Side-chain substitutions in a minibinder against RuvC

The starting design is a 75-residue, three-helix minibinder modelled against a largely helical surface of the crossover junction endodeoxyribonuclease RuvC from Veillonellaceae. No binding was measured, and every structure and outcome described here is a computational prediction.

Target sequence: MRVLGIDPGTGRCGFGVVDKVGTSITPVNYGVIETYKDQSDLERLNIVYEGICELIAAYRPQFMGVETLYFNTNITTGIKVAQARGVILLAGYRQNIPIVPVTPLQVKQQMTGYGRAGKKQVIEMVKRLMGIHKNIDPDDAADALAIGLTAAYHVEHRQLYGGMK

Starting design: GKEEKLKKFKDFAKSRKKILSAYIELFGGKDENALQLFKVQAKRLMDIVKESKSEEFEKVAKETIKEMEELLKNN

Computed backbone of the complex, before any changes:
């Protein structure tokens, strides 16, 4: 199974391409789509949209894991992330890639067993499970790998229930 | 078929054990969160067993849970 994990954002949009075959987990590629302040909001959204389309074309994922939004303090930042998430979802939809929504709490629960885990603990679990021995920089790429892996586990879980008719 | 689903469940169960094993190697088996992670993995296995009503799934889940218990005991 190949999953494209996405950590939504306009300045940085994290991505991680994960292959999971049985118990084998391979980080095929990971990084960020970057945009900059001297670009208009529409230019930045278009760069994100096109970047996701390029990733889908290059890696041909079977599923797209996309983090859901959680607003706790900053509505203005939350609106911009929601717009980026909208174009990310549209890119997946137009390419006929099934979307697997993943919450931040689900990522933490999946990796550490509790929803209040520190970000560093989640990253260390991702590195251990994927055999990554170097630091992942920027953290947005590590977050996207975690989202992709969590989405892969959700798909496997659904296939076990869906197949029990 | 039944064989394909049993193989997928065996792989799913091994993945639950690998997650716990990785956590214990990084943070230790005496950590209260290691026990919580074990409980989460065990619950995921048993929920599928309950839905499947399969004796084969139950056998795989119980073996995997026993192995995870040994991981916690051995640190």
């Amino acid at each position: 199974m190949r999953v494209l994990g996405i950590d939504p954002g306009t300045g940085r949009c994290g991505f991680g391409v994960v292959d999971k075959v049985g118990t084998s987990i391979t980080p095929v590629n990971y990084g960020v789509i970057e945009t900059y302040k001297d670009q208009s909001d529409l230019e930045r959204l278009n760069i994100v949209y096109e970047g996701i389309c390029e990733l889908i074309a290059a890696y041909r994922p079977q599923f797209m894991g996309v983090e859901t939004l959680y607003f706790n303090t900053n509505i203005t930042t939350g609106i911009k992330v929601a717009q980026a998430r909208g174009v990310i979802l549209l890119a997946g939809y137009r390419q006929n890639i099934p979307i697997v929504p993943v919450t931040p709490l689900q990522v933490k629960q999946q990796m550490t067993g509790y929803g209040r885990a520190g970000k560093k603990q989640v990253i260390e679990m991702v590195k251990r499970l994927m055999g990554i021995h170097k630091n992942i920089d920027p953290d947005d790429a590590a977050d996207a790998l975690a989202i992709g892996l969590t989405a892969a586990y959700h798909v496997e879980h659904r296939q076990l229930y869906g197949g029990m008719k | 078929g039944k064989e394909e689903k049993l193989k997928k469940f065996k792989d799913f169960a091994k993945s639950r054990k690998k997650i716990l094993s990785a956590y214990i190697e990084l943070f230790g088996g005496k950590d209260e969160n290691a026990l919580q992670l074990f409980k989460v993995q065990a619950k995921r296995l048993m929920d599928i067993v309950k839905e499947s009503k399969s004796e084969e799934f139950e056998k795989v889940a119980k073996e995997t849970i026993k192995e995870m218990e040994e991981l916690l005991k051995n640190n």

Helix 1 of the binder runs from target Leu160 and His157, past Tyr153, to a patch around Met125 and Arg128. It also touches the target loop containing Gly22 and Thr23. Helix 2 meets the target segment from Gln110 to Tyr114 and extends to Tyr161, while helix 3 touches Met164. Each variant is built on the incumbent, the best design up to that point, and compared with it.

The first variant combines K18F and L26A in helix 1, and the predicted result is much worse. Binder Lys18 hydrogen bonds to the backbone of target Thr23, whereas phenylalanine cannot and lies against target Leu129 instead. Binder Leu26 covers target Glu124, Met125 and Arg128, but alanine reaches only Arg128. The smaller side chain probably leaves this patch underfilled, although either substitution could contribute.

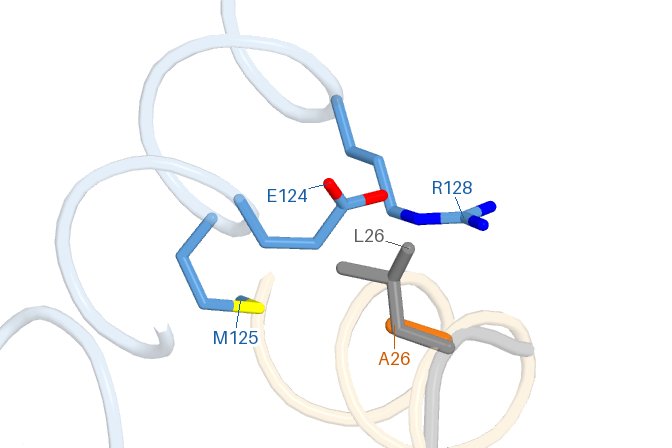
L26A beside target Glu124, Met125 and Arg128, with the old side chain in gray, the new one in orange and target residues in blue. In every panel, a dashed line is a polar contact in that particular model; the text follows the consensus of the predictions, so the two can differ.

Relative to the incumbent, F9L with Y23K makes the predicted interaction much weaker. Leucine at binder position 9 preserves the contact with target Leu160. Binder Tyr23 rests against target Thr112 and Met125, while lysine keeps Met125, gives up Thr112 and hydrogen bonds to Gln121. Binder Asn33 also loses its hydrogen bond to target Tyr114. A flexible, charged chain may be a poor substitute for the ring between Thr112 and Met125.

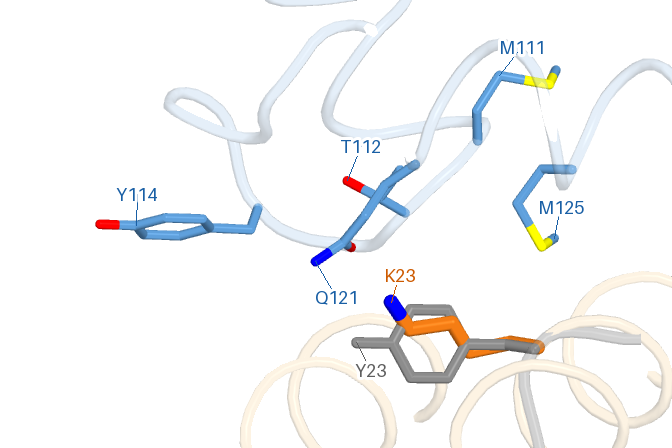
Y23K with target Met111, Thr112, Tyr114, Gln121 and Met125.

For the binder carrying D11N and F27K, association is predicted to be strongly disfavored. Asparagine at position 11 touches target Gly22 just as aspartate does. Binder Phe27 lies against target Gln121 and Met125, but lysine only grazes Gln121, and distant contacts with target Gly163 and Met164 also lapse. Loss of the nonpolar cover over Met125 is the likelier cause.

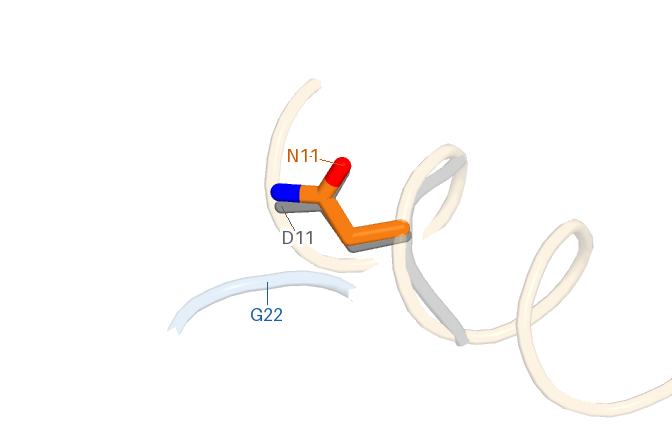
D11N next to target Gly22.

The prediction for L26Y with N33G is much worse. The complex has no reliable modelled arrangement, so the new contacts cannot be read. Tyrosine may be too bulky for the place binder Leu26 occupies against target Met125. Glycine removes the helix 2 side chain that hydrogen bonds to target Tyr114, and it may also loosen that helix.

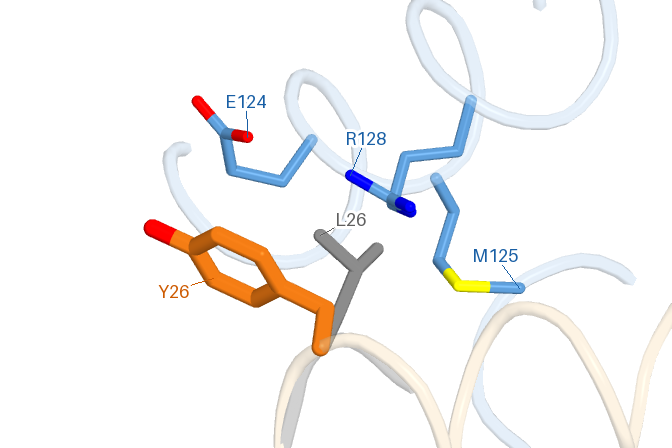
L26Y with target Glu124, Met125 and Arg128.

Compared with the incumbent, D11Y with Y23I greatly weakens the predicted interaction. Here too the binder's placement is uncertain. One substitution puts a large ring where binder Asp11 meets target Gly22. The other replaces the ring against target Thr112 and Met125 with a shorter, branched side chain that may not span them.

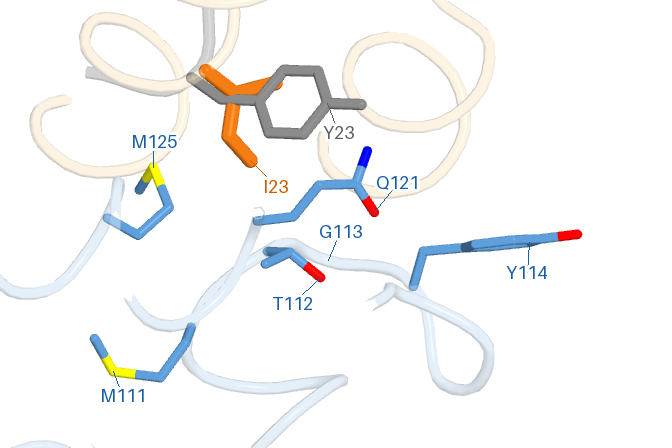
Y23I with target Met111 through Tyr114, Gln121 and Met125.

With F12W and E25Q, predicted association is on par with the incumbent. Tryptophan at binder position 12 retains the phenylalanine's contacts with target His157 and Leu160 and extends to Glu156. Glutamine at binder position 25 turns a salt bridge with target Arg128 into a hydrogen bond. The larger ring and the lost charge both appear tolerated, unless their effects cancel.

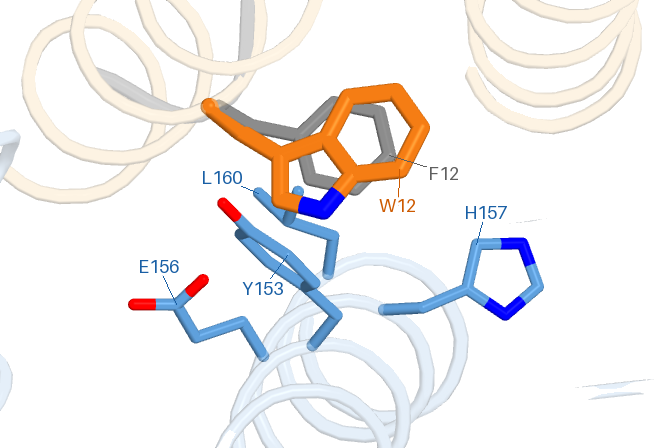
F12W with target Tyr153, Glu156, His157 and Leu160.

Y23M with Q41V is predicted to be much worse. No dependable model of the complex emerges. Binder Gln41, in helix 2, only brushes target Gln110 to begin with, which makes the loss of binder Tyr23 the more plausible cause. Lysine, isoleucine and methionine at position 23 all appear in much poorer variants, suggesting that this site needs the tyrosine's shape as well as its hydrophobicity.

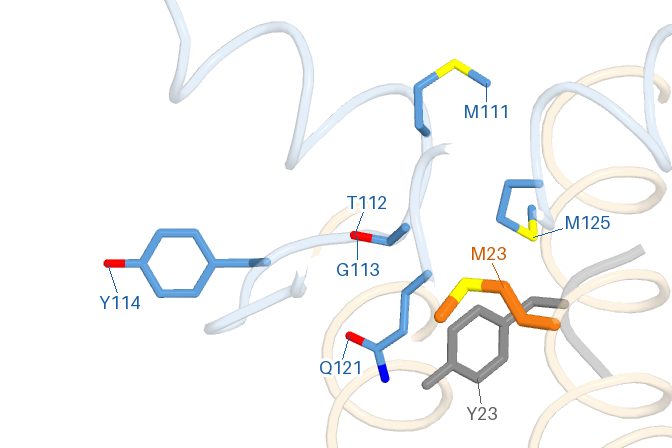
Y23M with target Met111 through Tyr114, Gln121 and Met125.

Relative to the incumbent, I19H and A22M make the modelled interaction much weaker. Binder Ile19 touches target Leu129 and Tyr153. Histidine leaves Tyr153, lies against Met111, Met125 and Leu129, and hydrogen bonds to the backbone of target Gln110 and Met111. Methionine at binder position 22 keeps the alanine's contacts with target Arg128 and Leu129 but loses Met125. Contacts at both ends of the interface are disturbed, so the polar ring and the added bulk may shift how helix 1 sits.

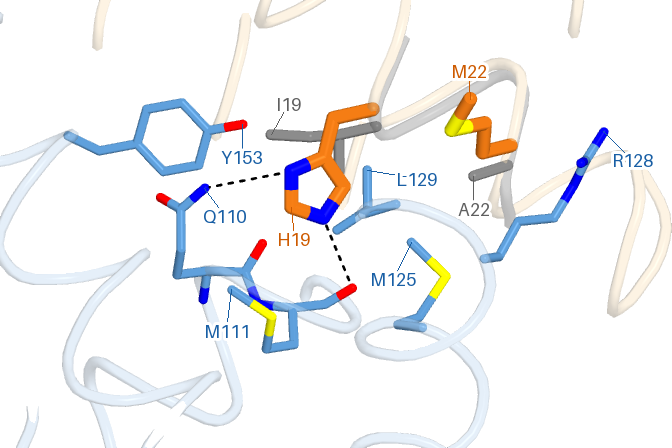
I19H and A22M with target Gln110, Met111, Met125, Arg128, Leu129 and Tyr153.

For the binder carrying I19R and E25M, association is computed to be heavily disfavored. The model cannot place this variant with confidence. Arginine introduces a long, charged side chain where binder Ile19 meets target Leu129 and Tyr153, and methionine cannot form the salt bridge to target Arg128. Since the earlier E25Q variant tolerates losing that charge, position 19 is the stronger suspect.

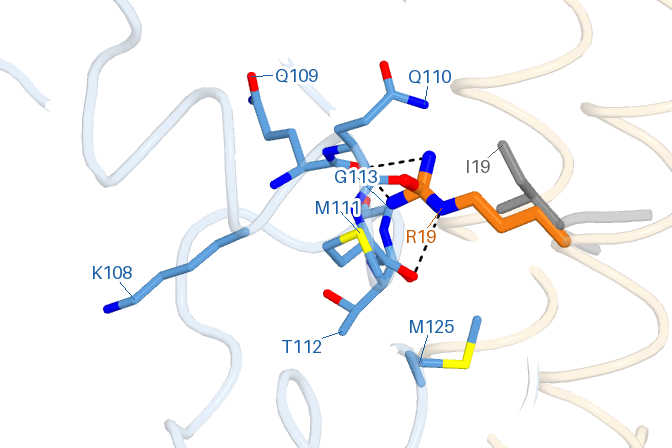
I19R with target Lys108 through Gly113 and Met125.

F27R with V40Q gives a much worse prediction. Like lysine before it, arginine at binder position 27 loses target Met125 and makes only slight contact with Gln121. Glutamine at binder position 40 sits closer against target Gly113 than valine does. The shared pattern at position 27 suggests that a positively charged chain cannot replace the phenylalanine's broad nonpolar face.

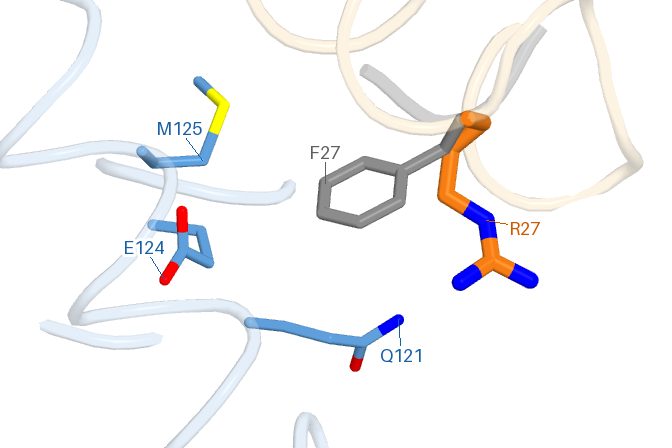
F27R with target Gln121, Glu124 and Met125.

Against the incumbent, K14M with E25L leaves the predicted interaction neither stronger nor weaker. Methionine at binder position 14 touches target Thr23 as lysine does. Leucine at binder position 25 lies along target Arg128 without a salt bridge, and binder Asn33 loses its hydrogen bond to target Tyr114. Neither the charge at position 14 nor that at position 25 appears essential.

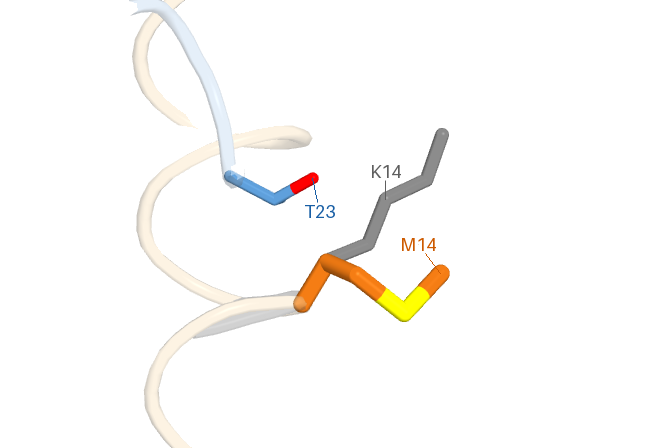
K14M next to target Thr23.

With L37T and D47Y in helix 2, predicted association is disfavored. Threonine at binder position 37 keeps the leucine's contacts with target Thr112 and Gly113 and adds a hydrogen bond to the Thr112 backbone. Binder Asp47 scarcely reaches target Tyr161, whereas tyrosine hydrogen bonds to it and also touches His157. These gains do not explain the decline. One possibility is that a β-branched residue suits the helix less well than leucine.

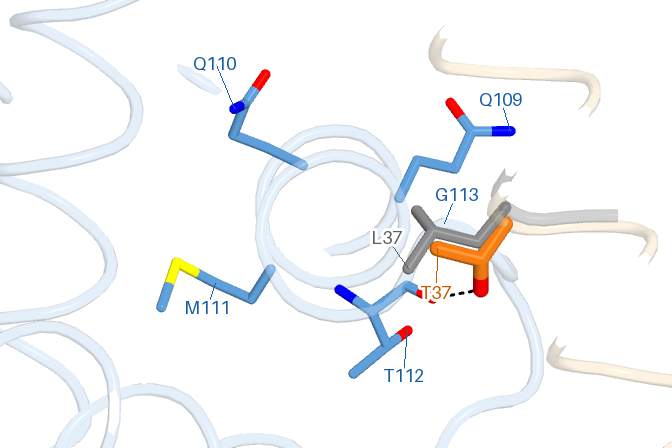
L37T with target Gln109 through Gly113.

F12Y with R44Y is predicted to be better. Tyrosine at binder position 12 keeps target His157 and Leu160 and adds Glu156. Binder Arg44 hydrogen bonds to target Gln110, while its tyrosine replacement lies against His157, so that rings from both helices meet this histidine. Binder Ser15 gains hydrogen bonds to target Tyr153, although binder Ile19 loses Leu129 and Asn33 loses Tyr114. Fuller aromatic packing around His157 may explain the gain, but the two substitutions cannot be separated. Both are carried forward in the new incumbent.

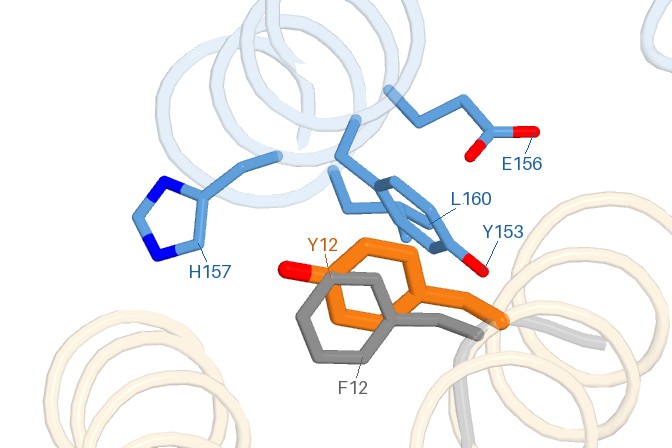
F12Y with target Tyr153, Glu156, His157 and Leu160.

Relative to this incumbent, K18S with E51V makes no appreciable difference to the predicted interaction. Serine at binder position 18 gives up the hydrogen bond to the target Thr23 backbone and only skims Leu129. Valine at binder position 51, in helix 2, keeps target Tyr161 and adds Met164. The Lys18 hydrogen bond thus seems dispensable, which points tentatively to L26A as the main problem in the first variant.

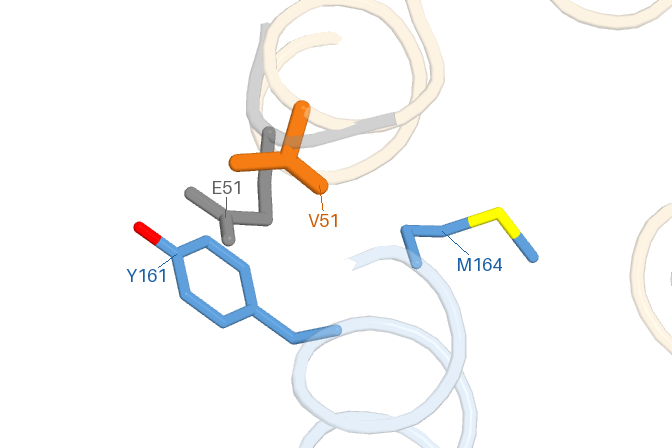
E51V with target Tyr161 and Met164.

For the binder carrying L37V and E51H, association is predicted to be less favorable. In the incumbent, binder Leu37 touches target Met111, Thr112 and Gly113, and the shorter valine loses Met111. Histidine at binder position 51 adds a hydrogen bond to target Tyr161, but binder Ser15 and Arg16 lose contacts with Tyr153. Threonine and valine at position 37 both accompany a decline, consistent with a preference for leucine's reach and helix-forming tendency.

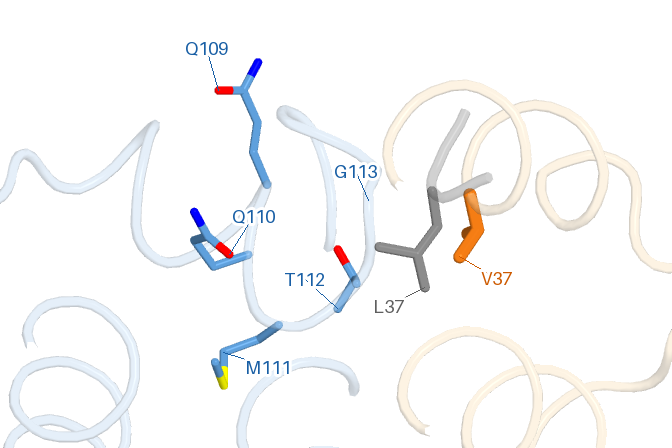
L37V with target Gln109 through Gly113.

The prediction for F9M with N33Q is better. Methionine at binder position 9 maintains the contact with target Leu160, while nearby binder Lys2 and Leu6 now meet target Met164. Binder Asn33 touches target Gly115 in the incumbent. Glutamine, one methylene longer, hydrogen bonds to the backbone of target Thr112 and Tyr114 and rests against Ala117. The extra reach plausibly anchors helix 2 to this loop, though the methionine may share the credit. This variant becomes the incumbent, with both substitutions added to F12Y and R44Y.

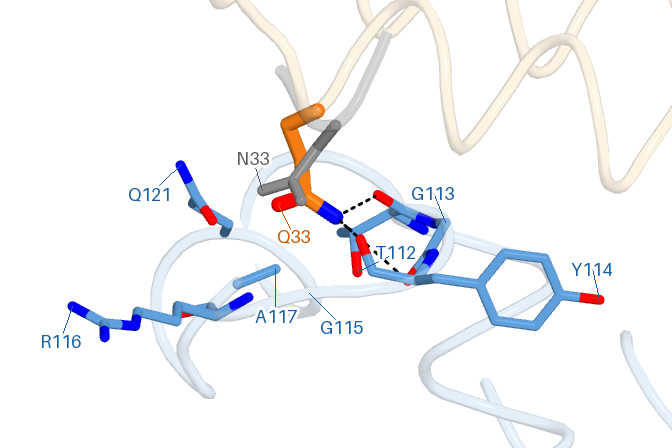
N33Q with target Thr112 through Ala117 and Gln121.

Compared with the incumbent, E25K with D47E leaves the modelled interaction about as strong. Lysine at binder position 25 replaces the salt bridge with a like charge close to target Arg128. Glutamate at binder position 47 keeps the aspartate's contact with target His157 and adds hydrogen bonds to His157 and Tyr161. These may offset some repulsion, or position 25 may simply matter little, as the glutamine and leucine variants suggest.

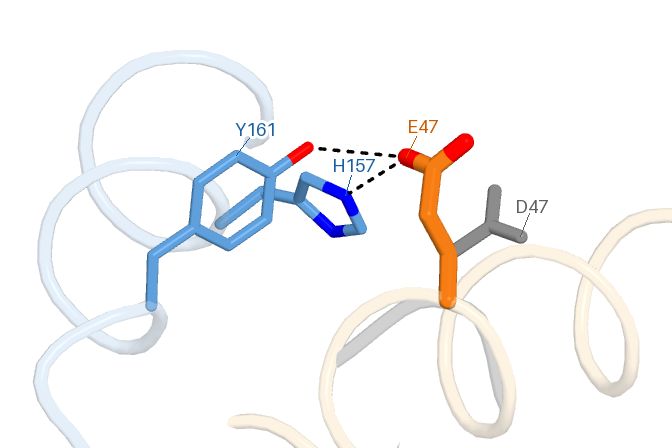
D47E with target His157 and Tyr161.

With I19R and E25K, predicted association is strongly disfavored relative to the incumbent. Binder Ile19 here touches target Gln110 and Tyr153, while arginine hydrogen bonds to Gln110 and lies against Leu129 and Tyr153. Binder Lys25 again sits close to target Arg128, and binder Lys2, Leu6 and Tyr12 lose their recently gained contacts. Because E25K is tolerated in the preceding variant, I19R is the likelier cause. A charged side chain is probably costly in this largely nonpolar site, even with a hydrogen bond.

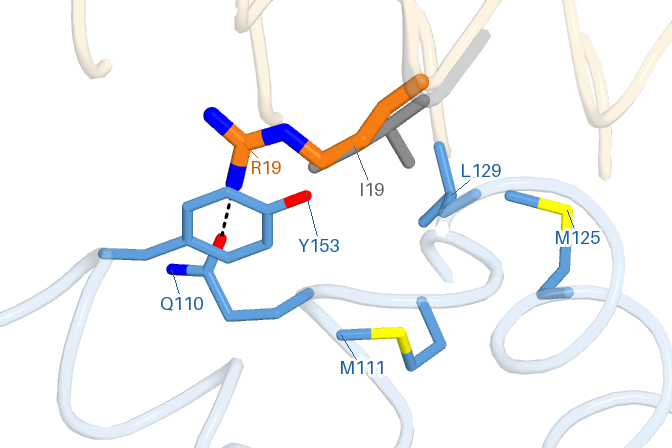
I19R with target Gln110, Met111, Met125, Leu129 and Tyr153.

The best design overall carries F9M, F12Y, N33Q and R44Y. It is predicted to bind far better than the starting design, and its interface is modelled with confidence.

Final design: GKEEKLKKMKDYAKSRKKILSAYIELFGGKDEQALQLFKVQAKYLMDIVKESKSEEFEKVAKETIKEMEELLKNN

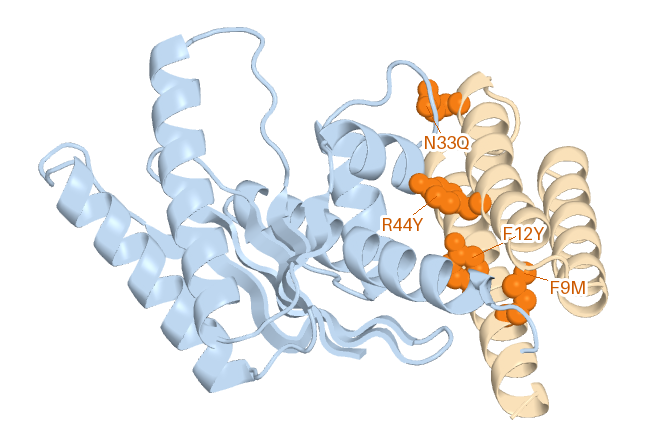
The final complex, with the target in pale blue, the binder in pale orange and side chains that differ from the start as orange spheres.

Although every substitution was tested in a pair, the predictions consistently favor a closely fitted, largely nonpolar face on helix 1. That means keeping binder Tyr23, Leu26 and Phe27 around target Met125, Ile19 against target Tyr153, and probably the small Ala22 between them. They favor aromatic rings at binder positions 12 and 44 around target His157, and a nonpolar side chain such as methionine at position 9 against target Leu160. At the target's Met111 to Ala117 segment, the preferred binder residues are leucine at position 37 and glutamine at position 33, where it can reach the backbone.

Binder positions 14, 18, 25 and 51 appear more permissive, and the salt bridge to target Arg128 seems optional. The predictions argue against charged or polar replacements at binder positions 19 and 27, removal of the ring at 23, much smaller or larger residues at 26, and short β-branched residues at 37. In these models, new hydrogen bonds do not make up for disturbed packing at the center of the interface.